The starting design is a 94-residue, three-helix minibinder that lays its second helix across the target, a heme NO-binding domain-containing protein from Betaproteobacteria.

Target sequence: MYGLVNQAVREMVLTHYGEEKWEAIREHAGTDDVFIAMDQYPDDVTVGLVGGACAVLGAQPAQVLEAFGEFWVDFTVRTYGELFEMSGDSFVGFVKNLNDLHTRVEQMMPDLAPPSFIVTDETPGEFKLQYHSKRDGLHPMILGLVRGLGKHFNTKVDITRLRGKEDGLAYDEFLVRHQPA

Starting binder sequence: SRNARQRRRVIERLDRYTAQAERFLEEAKRAGALDLAAAIIAILIFMRAERGYVETNVEPDEEELRRLLEKAFEALEEYRRILEEFERVLERLQ

Predicted complex (target, then binder):
Amino acid sequence: MYGLVNQAVREMVLTHYGEEKWEAIREHAGTDDVFIAMDQYPDDVTVGLVGGACAVLGAQPAQVLEAFGEFWVDFTVRTYGELFEMSGDSFVGFVKNLNDLHTRVEQMMPDLAPPSFIVTDETPGEFKLQYHSKRDGLHPMILGLVRGLGKHFNTKVDITRLRGKEDGLAYDEFLVRHQPA
Amino acid sequence: SRNARQRRRVIERLDRYTAQAERFLEEAKRAGALDLAAAIIAILIFMRAERGYVETNVEPDEEELRRLLEKAFEALEEYRRILEEFERVLERLQ
């Protein structure tokens, strides 16, 4: 993973829990506090930080991943509002255009291998979302990410996981219900 | 100190590159080059995160801080190369 992900985990912990908790989490993970955003790090570093957060904060992996997904929206999307203009100006529009945004970024950064998001079965106030990733166990982060996008677009979101890789699928599938906040 | 000067130099270059990337973003948007604009925004996110990290890392071990700053200078070269590629693409759109 890019060190940007580890920097974002650090920022989430500092913002919500403070320096003392961050130091304890980092020590538990067995990593120094040197994350350069453009450098690539083994996924074990990020997994170790999540494990440290579980141990130090008394949280489950799904809770940590979901909190991170919501924070990620604040960390990236709110920083540059032009993402709204380019991917749509609504919750549904943005979610439907995530693959187009991925393709645009990949053209300039070809080694970035972000997951694919596919919207299916759209009806008023509801759709299904497929999450395609080579990494396992990240689906709780998608719950947080979609809820974070809902908050950003002033949209009430109810997202639940329907099925996934444990069911023999190549992806995780979610049911997303939404309405104006 | 040497580390304080190096931290300032990293931040000054990140700020200069950020300003350059923001100008490129405006050009890309005016040209309707939305794929380029998306890539420029991605790099702006990277550089802003890097700046915040370098500015706020209070590592008390001077040798570890020196190592972090050396790695940050290496990342600046990567940001520079990417910005040069953005410039080349923009020139072809004119």

At one end of helix 2, binder Asp35 forms a salt bridge with target Arg104. In the middle, binder Ile41, Ile45 and Phe46 cover a largely hydrophobic surface, and farther along, Glu50 and Tyr53 hydrogen-bond to the target loop spanning Asp33 to Ala37. Helices 1 and 3 supply flanking contacts. All structures and outcomes here are computed predictions, and experiments might show otherwise. Each candidate is compared with its parent, the best design so far.

## Candidate 1: I41A

The swap I41A shortens a helix 2 side chain that rests against target Tyr80, Glu82, Leu83 and Met86. The candidate scores above the starting design and becomes the parent. Ala41 touches only Tyr80, and binder Phe86 leaves target Met108. Since fewer contacts fare better, isoleucine may have been too bulky for the helix to settle comfortably.

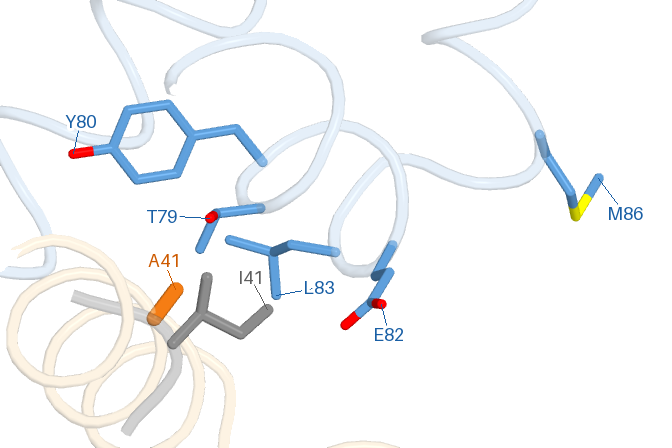
The I41A site, with the old side chain in gray, the new in orange, and target Thr79, Tyr80, Glu82, Leu83 and Met86 in blue. Here and below, any dashes link polar atoms that lie close in one sampled model; the text goes by what most predictions agree on, which may be fewer bonds.

## Candidate 2: E85R

On helix 3, E85R reverses the charge of a residue that has no consistent target contact in the parent. The two designs score about level, and the swap is dropped. Arg85 hydrogen-bonds to the backbone of target Met108, but such a peripheral bond probably offers little over bonding to water.

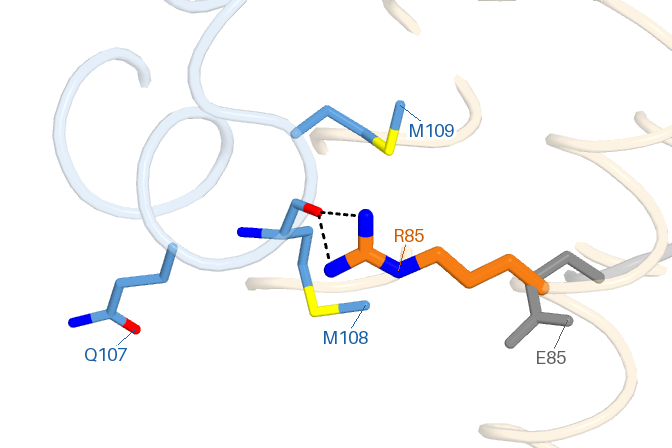
E85R beside target Gln107, Met108 and Met109.

## Candidate 3: R48W/E78M

R48W/E78M replaces two charged binder residues: Arg48, which hydrogen-bonds to target Thr79 near the target's own Arg78, and Glu78, which lies against target Met38. The pair is inferior by the score. Trp48 only grazes Thr79, while Met78 keeps the Met38 contact. The lost hydrogen bond is a plausible cause, though neither swap is tested alone.

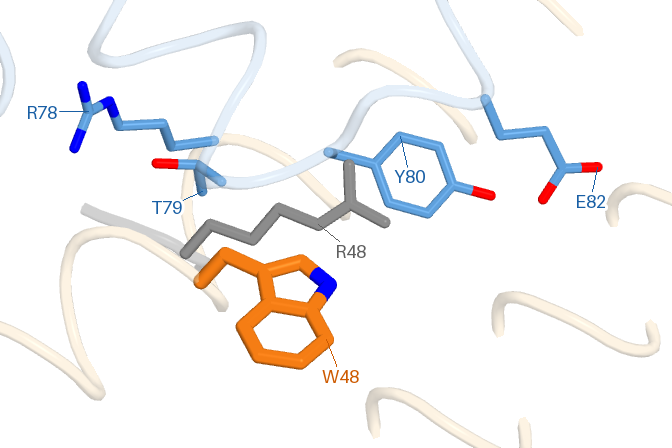
R48W with target Arg78, Thr79, Tyr80 and Glu82.

## Candidate 4: E50V

E50V puts valine on helix 2 where glutamate contacts target Ile36 and hydrogen-bonds to Gln7 and the Ala37 backbone. This swap is expected to hurt greatly. The binder can no longer be placed reliably on the target. Valine's side chain cannot accept hydrogen bonds, which suggests that those made by Glu50 anchor this end of the helix.

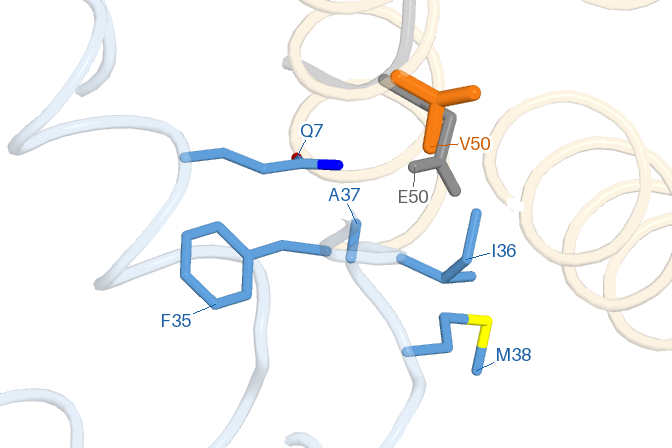
E50V laid onto the parent's pose, near target Gln7, Ile36 and Ala37.

## Candidate 5: A42L/I43Y

Two helix 2 neighbors grow in A42L/I43Y. In the parent, Ala42 meets target Val105, and Ile43 meets target Met109 and Leu112. By the score the change is neutral, so the parent stays. Leu42 still touches Val105, whereas Tyr43 turns to target Met38 and Met108, apparently trading one set of hydrophobic contacts for a comparable one.

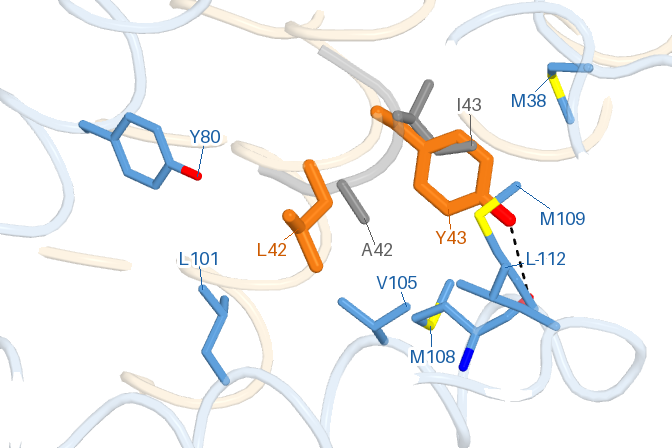
A42L/I43Y among target Met38, Val105, Met108, Met109 and Leu112.

## Candidate 6: A38D

A38D introduces a negative charge where a helix 2 alanine sits against target Arg104. The candidate scores far below the parent. Asp38 does form a salt bridge with Arg104, but the binder shifts, and its Leu34, Ala39 and Ile43 lose target Arg104, Met108 and Met109, respectively. Accommodating a carboxylate at such close quarters probably costs more than the ion pair returns.

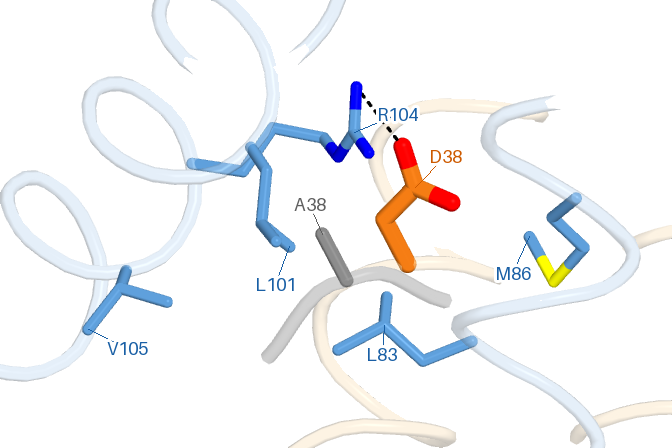
A38D with target Leu83, Met86, Leu101, Arg104 and Val105.

## Candidate 7: E59K/I82Y

E59K/I82Y alters a loop glutamate lying against the like-charged target Asp33 and a helix 3 isoleucine touching target Met38 and Met109. Together the swaps are far inferior by the score. No dependable bound arrangement emerges, so contacts cannot identify the cause. Lysine should suit a nearby aspartate, making a bulky, polar-tipped tyrosine between the methionines the likelier suspect.

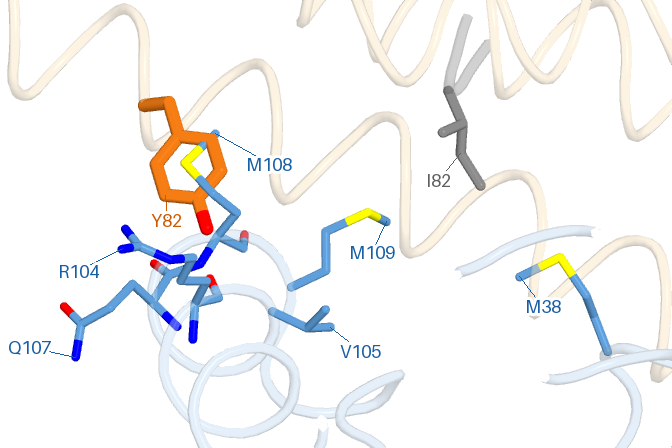
I82Y overlaid on the parent's pose, near target Met38, Met108 and Met109.

## Candidate 8: D35H

D35H acts near the start of helix 2, where aspartate touches target Met108 and pairs with target Arg104. The swap is expected to hurt. His35 stays against Arg104 but loses both the salt bridge and the Met108 contact. A mostly neutral histidine is presumably a poorer partner for arginine.

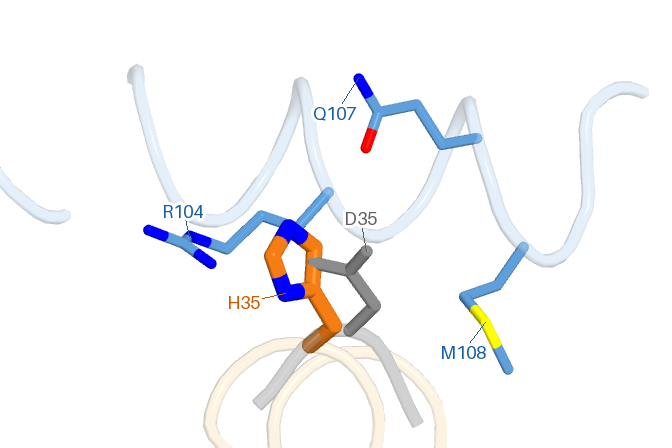
D35H beside target Arg104, Gln107 and Met108.

## Candidate 9: R48G/R67Y

R48G/R67Y exchanges two binder arginines, the first hydrogen-bonded to target Thr79 and the second salt-bridged to target Asp32. The result scores below the parent. Gly48 scarcely reaches Thr79, and Tyr67 leans on target Val34 instead of Asp32. Binder Lys71 gains a salt bridge to target Asp39, but binder Thr56 lets go of target Arg10. Lost polar contacts and glycine's low helix propensity could both contribute.

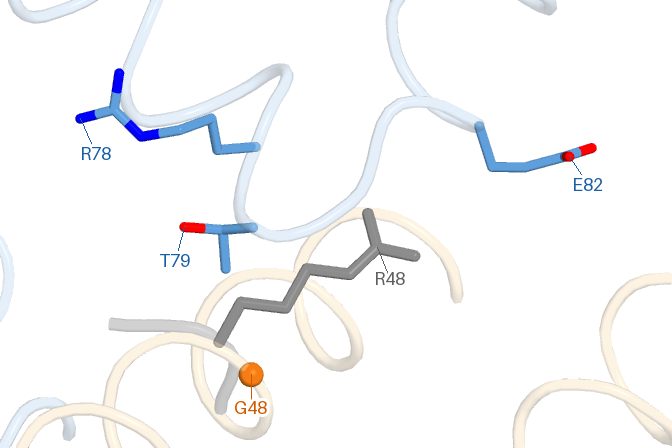
R48G with target Arg78, Thr79 and Glu82.

## Candidate 10: L36I/F46Y

L36I/F46Y makes two conservative changes on helix 2. Leu36 only brushes target Met108, while Phe46 nestles among target Tyr2, Leu4, Ala37, Met38 and Leu112. The pair is expected to hurt severely. Ile36 has no lasting contact, and Tyr46 exchanges Leu112 for target Met109, which binder Ile43 loses. Burying a hydroxyl in this hydrophobic pocket may be costly, although β-branched Ile36 could also strain the helix.

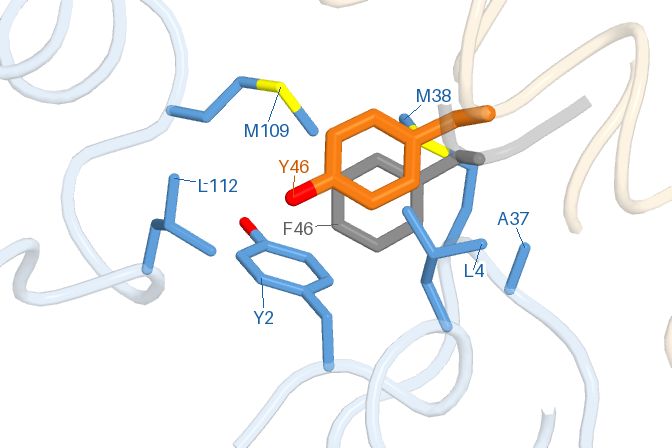
F46Y among target Tyr2, Leu4, Ala37, Met38, Met109 and Leu112.

## Candidate 11: E59D

E59D trims one methylene from the binder loop residue that abuts target Asp33. The score is essentially unchanged, and the parent is retained. Asp59 hardly touches Asp33, so the like-charge encounter it eases was probably a minor burden.

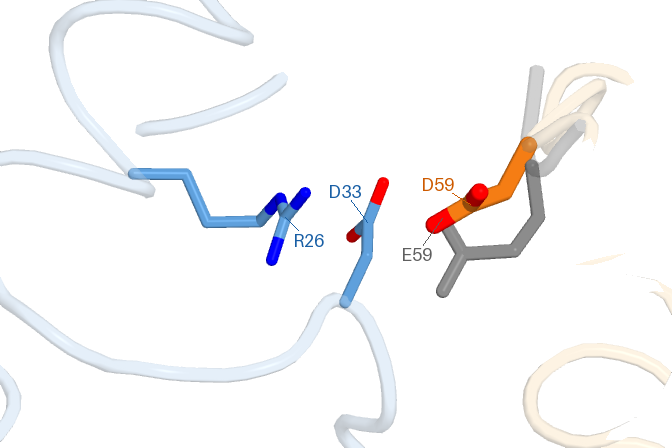
E59D near target Arg26 and Asp33.

## Candidate 12: E50N/A72L

E50N/A72L changes the glutamate bonded to target Gln7 and Ala37, along with a helix 3 alanine just within reach of target Ile36. This candidate is inferior by the score. Asn50 keeps both hydrogen bonds but loses Ile36, which Leu72 now contacts, and binder Ala42 parts from target Val105. A shorter, neutral amide may anchor less well than glutamate, though the effect of Leu72 cannot be separated.

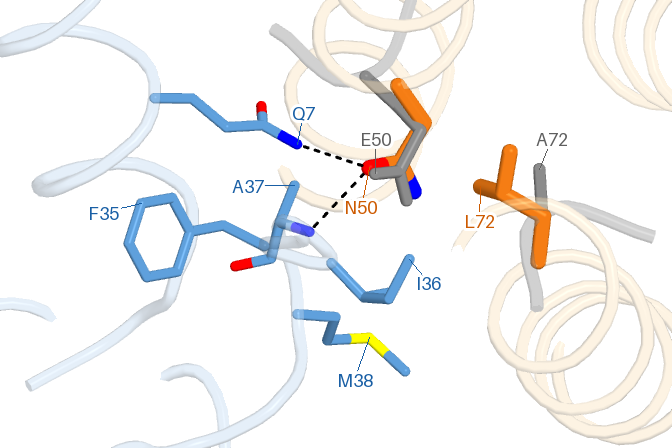
E50N/A72L with target Gln7, Phe35, Ile36, Ala37 and Met38.

## Candidate 13: K29L

On helix 1, K29L replaces a lysine that hydrogen-bonds to the backbone of target Glu82 in the parent. The candidate scores far below that parent. Leu29 finds no steady partner and the binder moves, losing contacts from its Ala38, Ile43 and Phe46 to target Arg104, Met109 and Leu112. The lysine may help fix the binder's orientation, although one hydrogen bond hardly explains so large an effect.

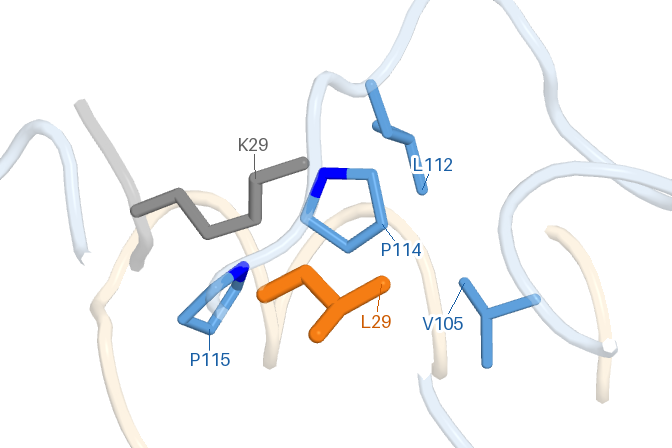
K29L, with the old binder laid onto the new pose, and target Val105, Leu112, Pro114 and Pro115.

## Candidate 14: A41I/A42V

A41I/A42V places β-branched residues where two binder alanines touch target Tyr80 and Val105, respectively. The combination is expected to hurt. Ile41 regains its original contacts and Val42 stays on Val105, but target Arg104 loses its salt bridge with binder Asp35 and its contact with Ala38. This fits the crowding inferred from I41A, though Val42 may add to it.

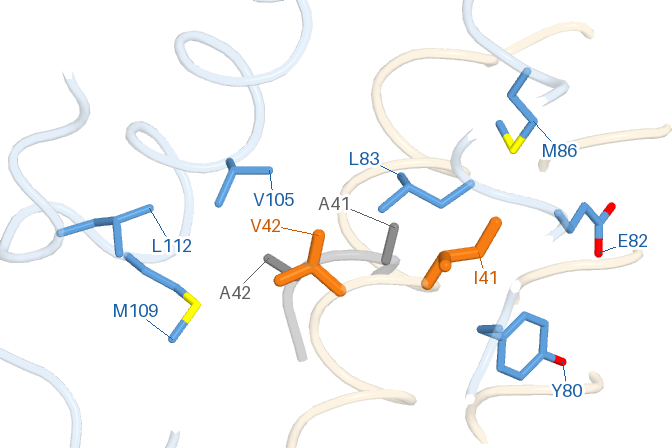
A41I/A42V against target Tyr80, Glu82, Leu83, Met86 and Val105.

## Candidate 15: F46L/T56Q

F46L/T56Q changes the ring seated in the pocket around target Leu4 and Met38, plus a threonine late in helix 2 that hydrogen-bonds to target Arg10. By the score, the candidate is far inferior. Its position on the target is too uncertain for contacts to be read. Leucine may underfill the pocket, but a role for Gln56 cannot be excluded.

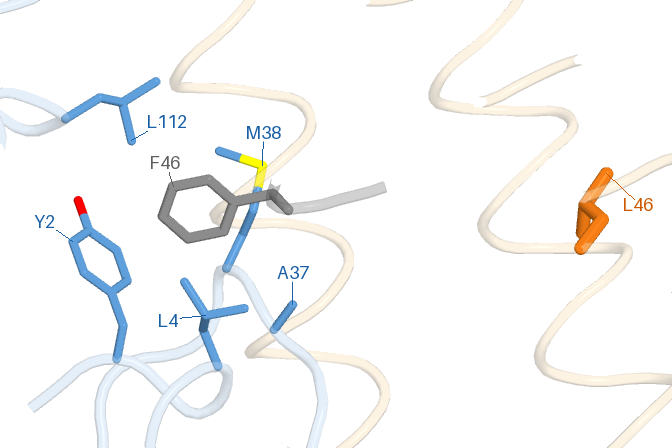
F46L superimposed on the parent's pose, with target Tyr2, Leu4, Ala37, Met38 and Leu112.

## Candidate 16: I45F/E78R

I45F/E78R modifies a helix 2 isoleucine touching target Leu4, Thr79 and Tyr80, and the helix 3 glutamate resting on target Met38. The swaps are expected to help, and both are kept. Phe45 retains the old contacts and adds target Trp72, Phe75 and Thr76. Binder Arg78 hydrogen-bonds to the Met38 backbone and forms a salt bridge with target Asp39. Fuller aromatic packing, better charge pairing or both could account for the gain.

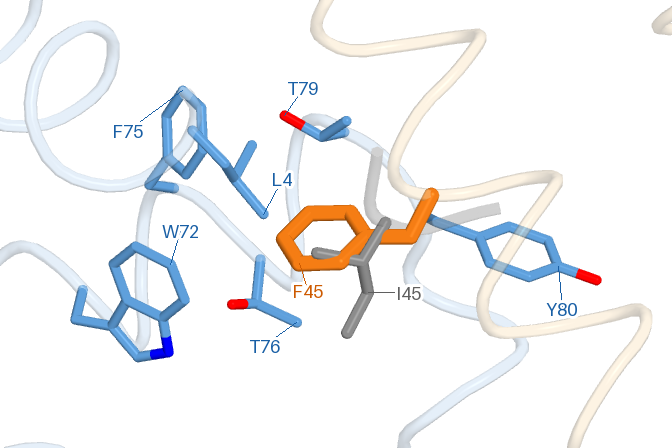
I45F among target Leu4, Trp72, Phe75, Thr76, Thr79 and Tyr80.

## The resulting design

The best design overall is candidate 16, which carries I41A/I45F/E78R. It scores far above the start, and its interface is predicted with confidence.

Final binder sequence: SRNARQRRRVIERLDRYTAQAERFLEEAKRAGALDLAAAIAAILFFMRAERGYVETNVEPDEEELRRLLEKAFEALERYRRILEEFERVLERLQ

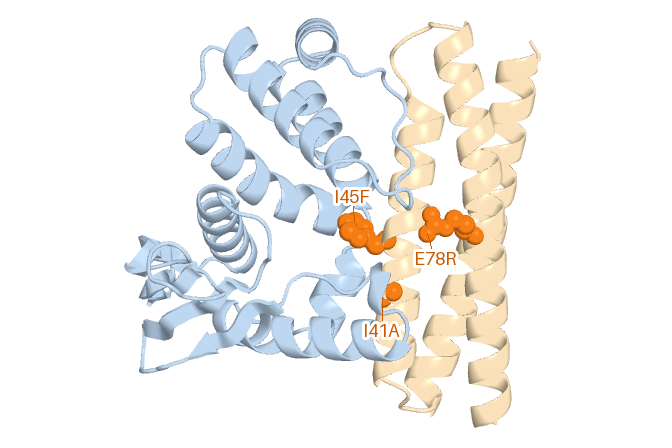
The whole final complex, with the target in pale blue, the binder in pale orange and the side chains changed by I41A/I45F/E78R as orange spheres.

## What the target wants from a binder

The predictions favor a central helix that combines aromatic side chains with small ones. Binder Phe45 suits the patch around target Trp72, Phe75 and Tyr80, Phe46 suits the pocket around target Leu4 and Met38, and alanine is preferred at binder positions 38 and 41. Positions 42 and 43 tolerate leucine and tyrosine together, without benefit.

Around this core, the favored designs keep Glu50 for target Gln7 and the Ala37 backbone, Asp35 near target Arg104, and Lys29 on helix 1. Binder arginines at 48, 67 and 78 complement target Glu82, Asp32 and Asp39, though the evidence for them comes from paired swaps. Binder Tyr53 contacts the target loop extensively but is never varied.

The predictions argue against valine at binder position 50, aspartate at 38, isoleucine at 41, histidine at 35 and leucine at 29, and, less directly, against replacing Phe46 or putting tyrosine at 82. They favor added contacts only where the side chain fits without unseating the rest of helix 2.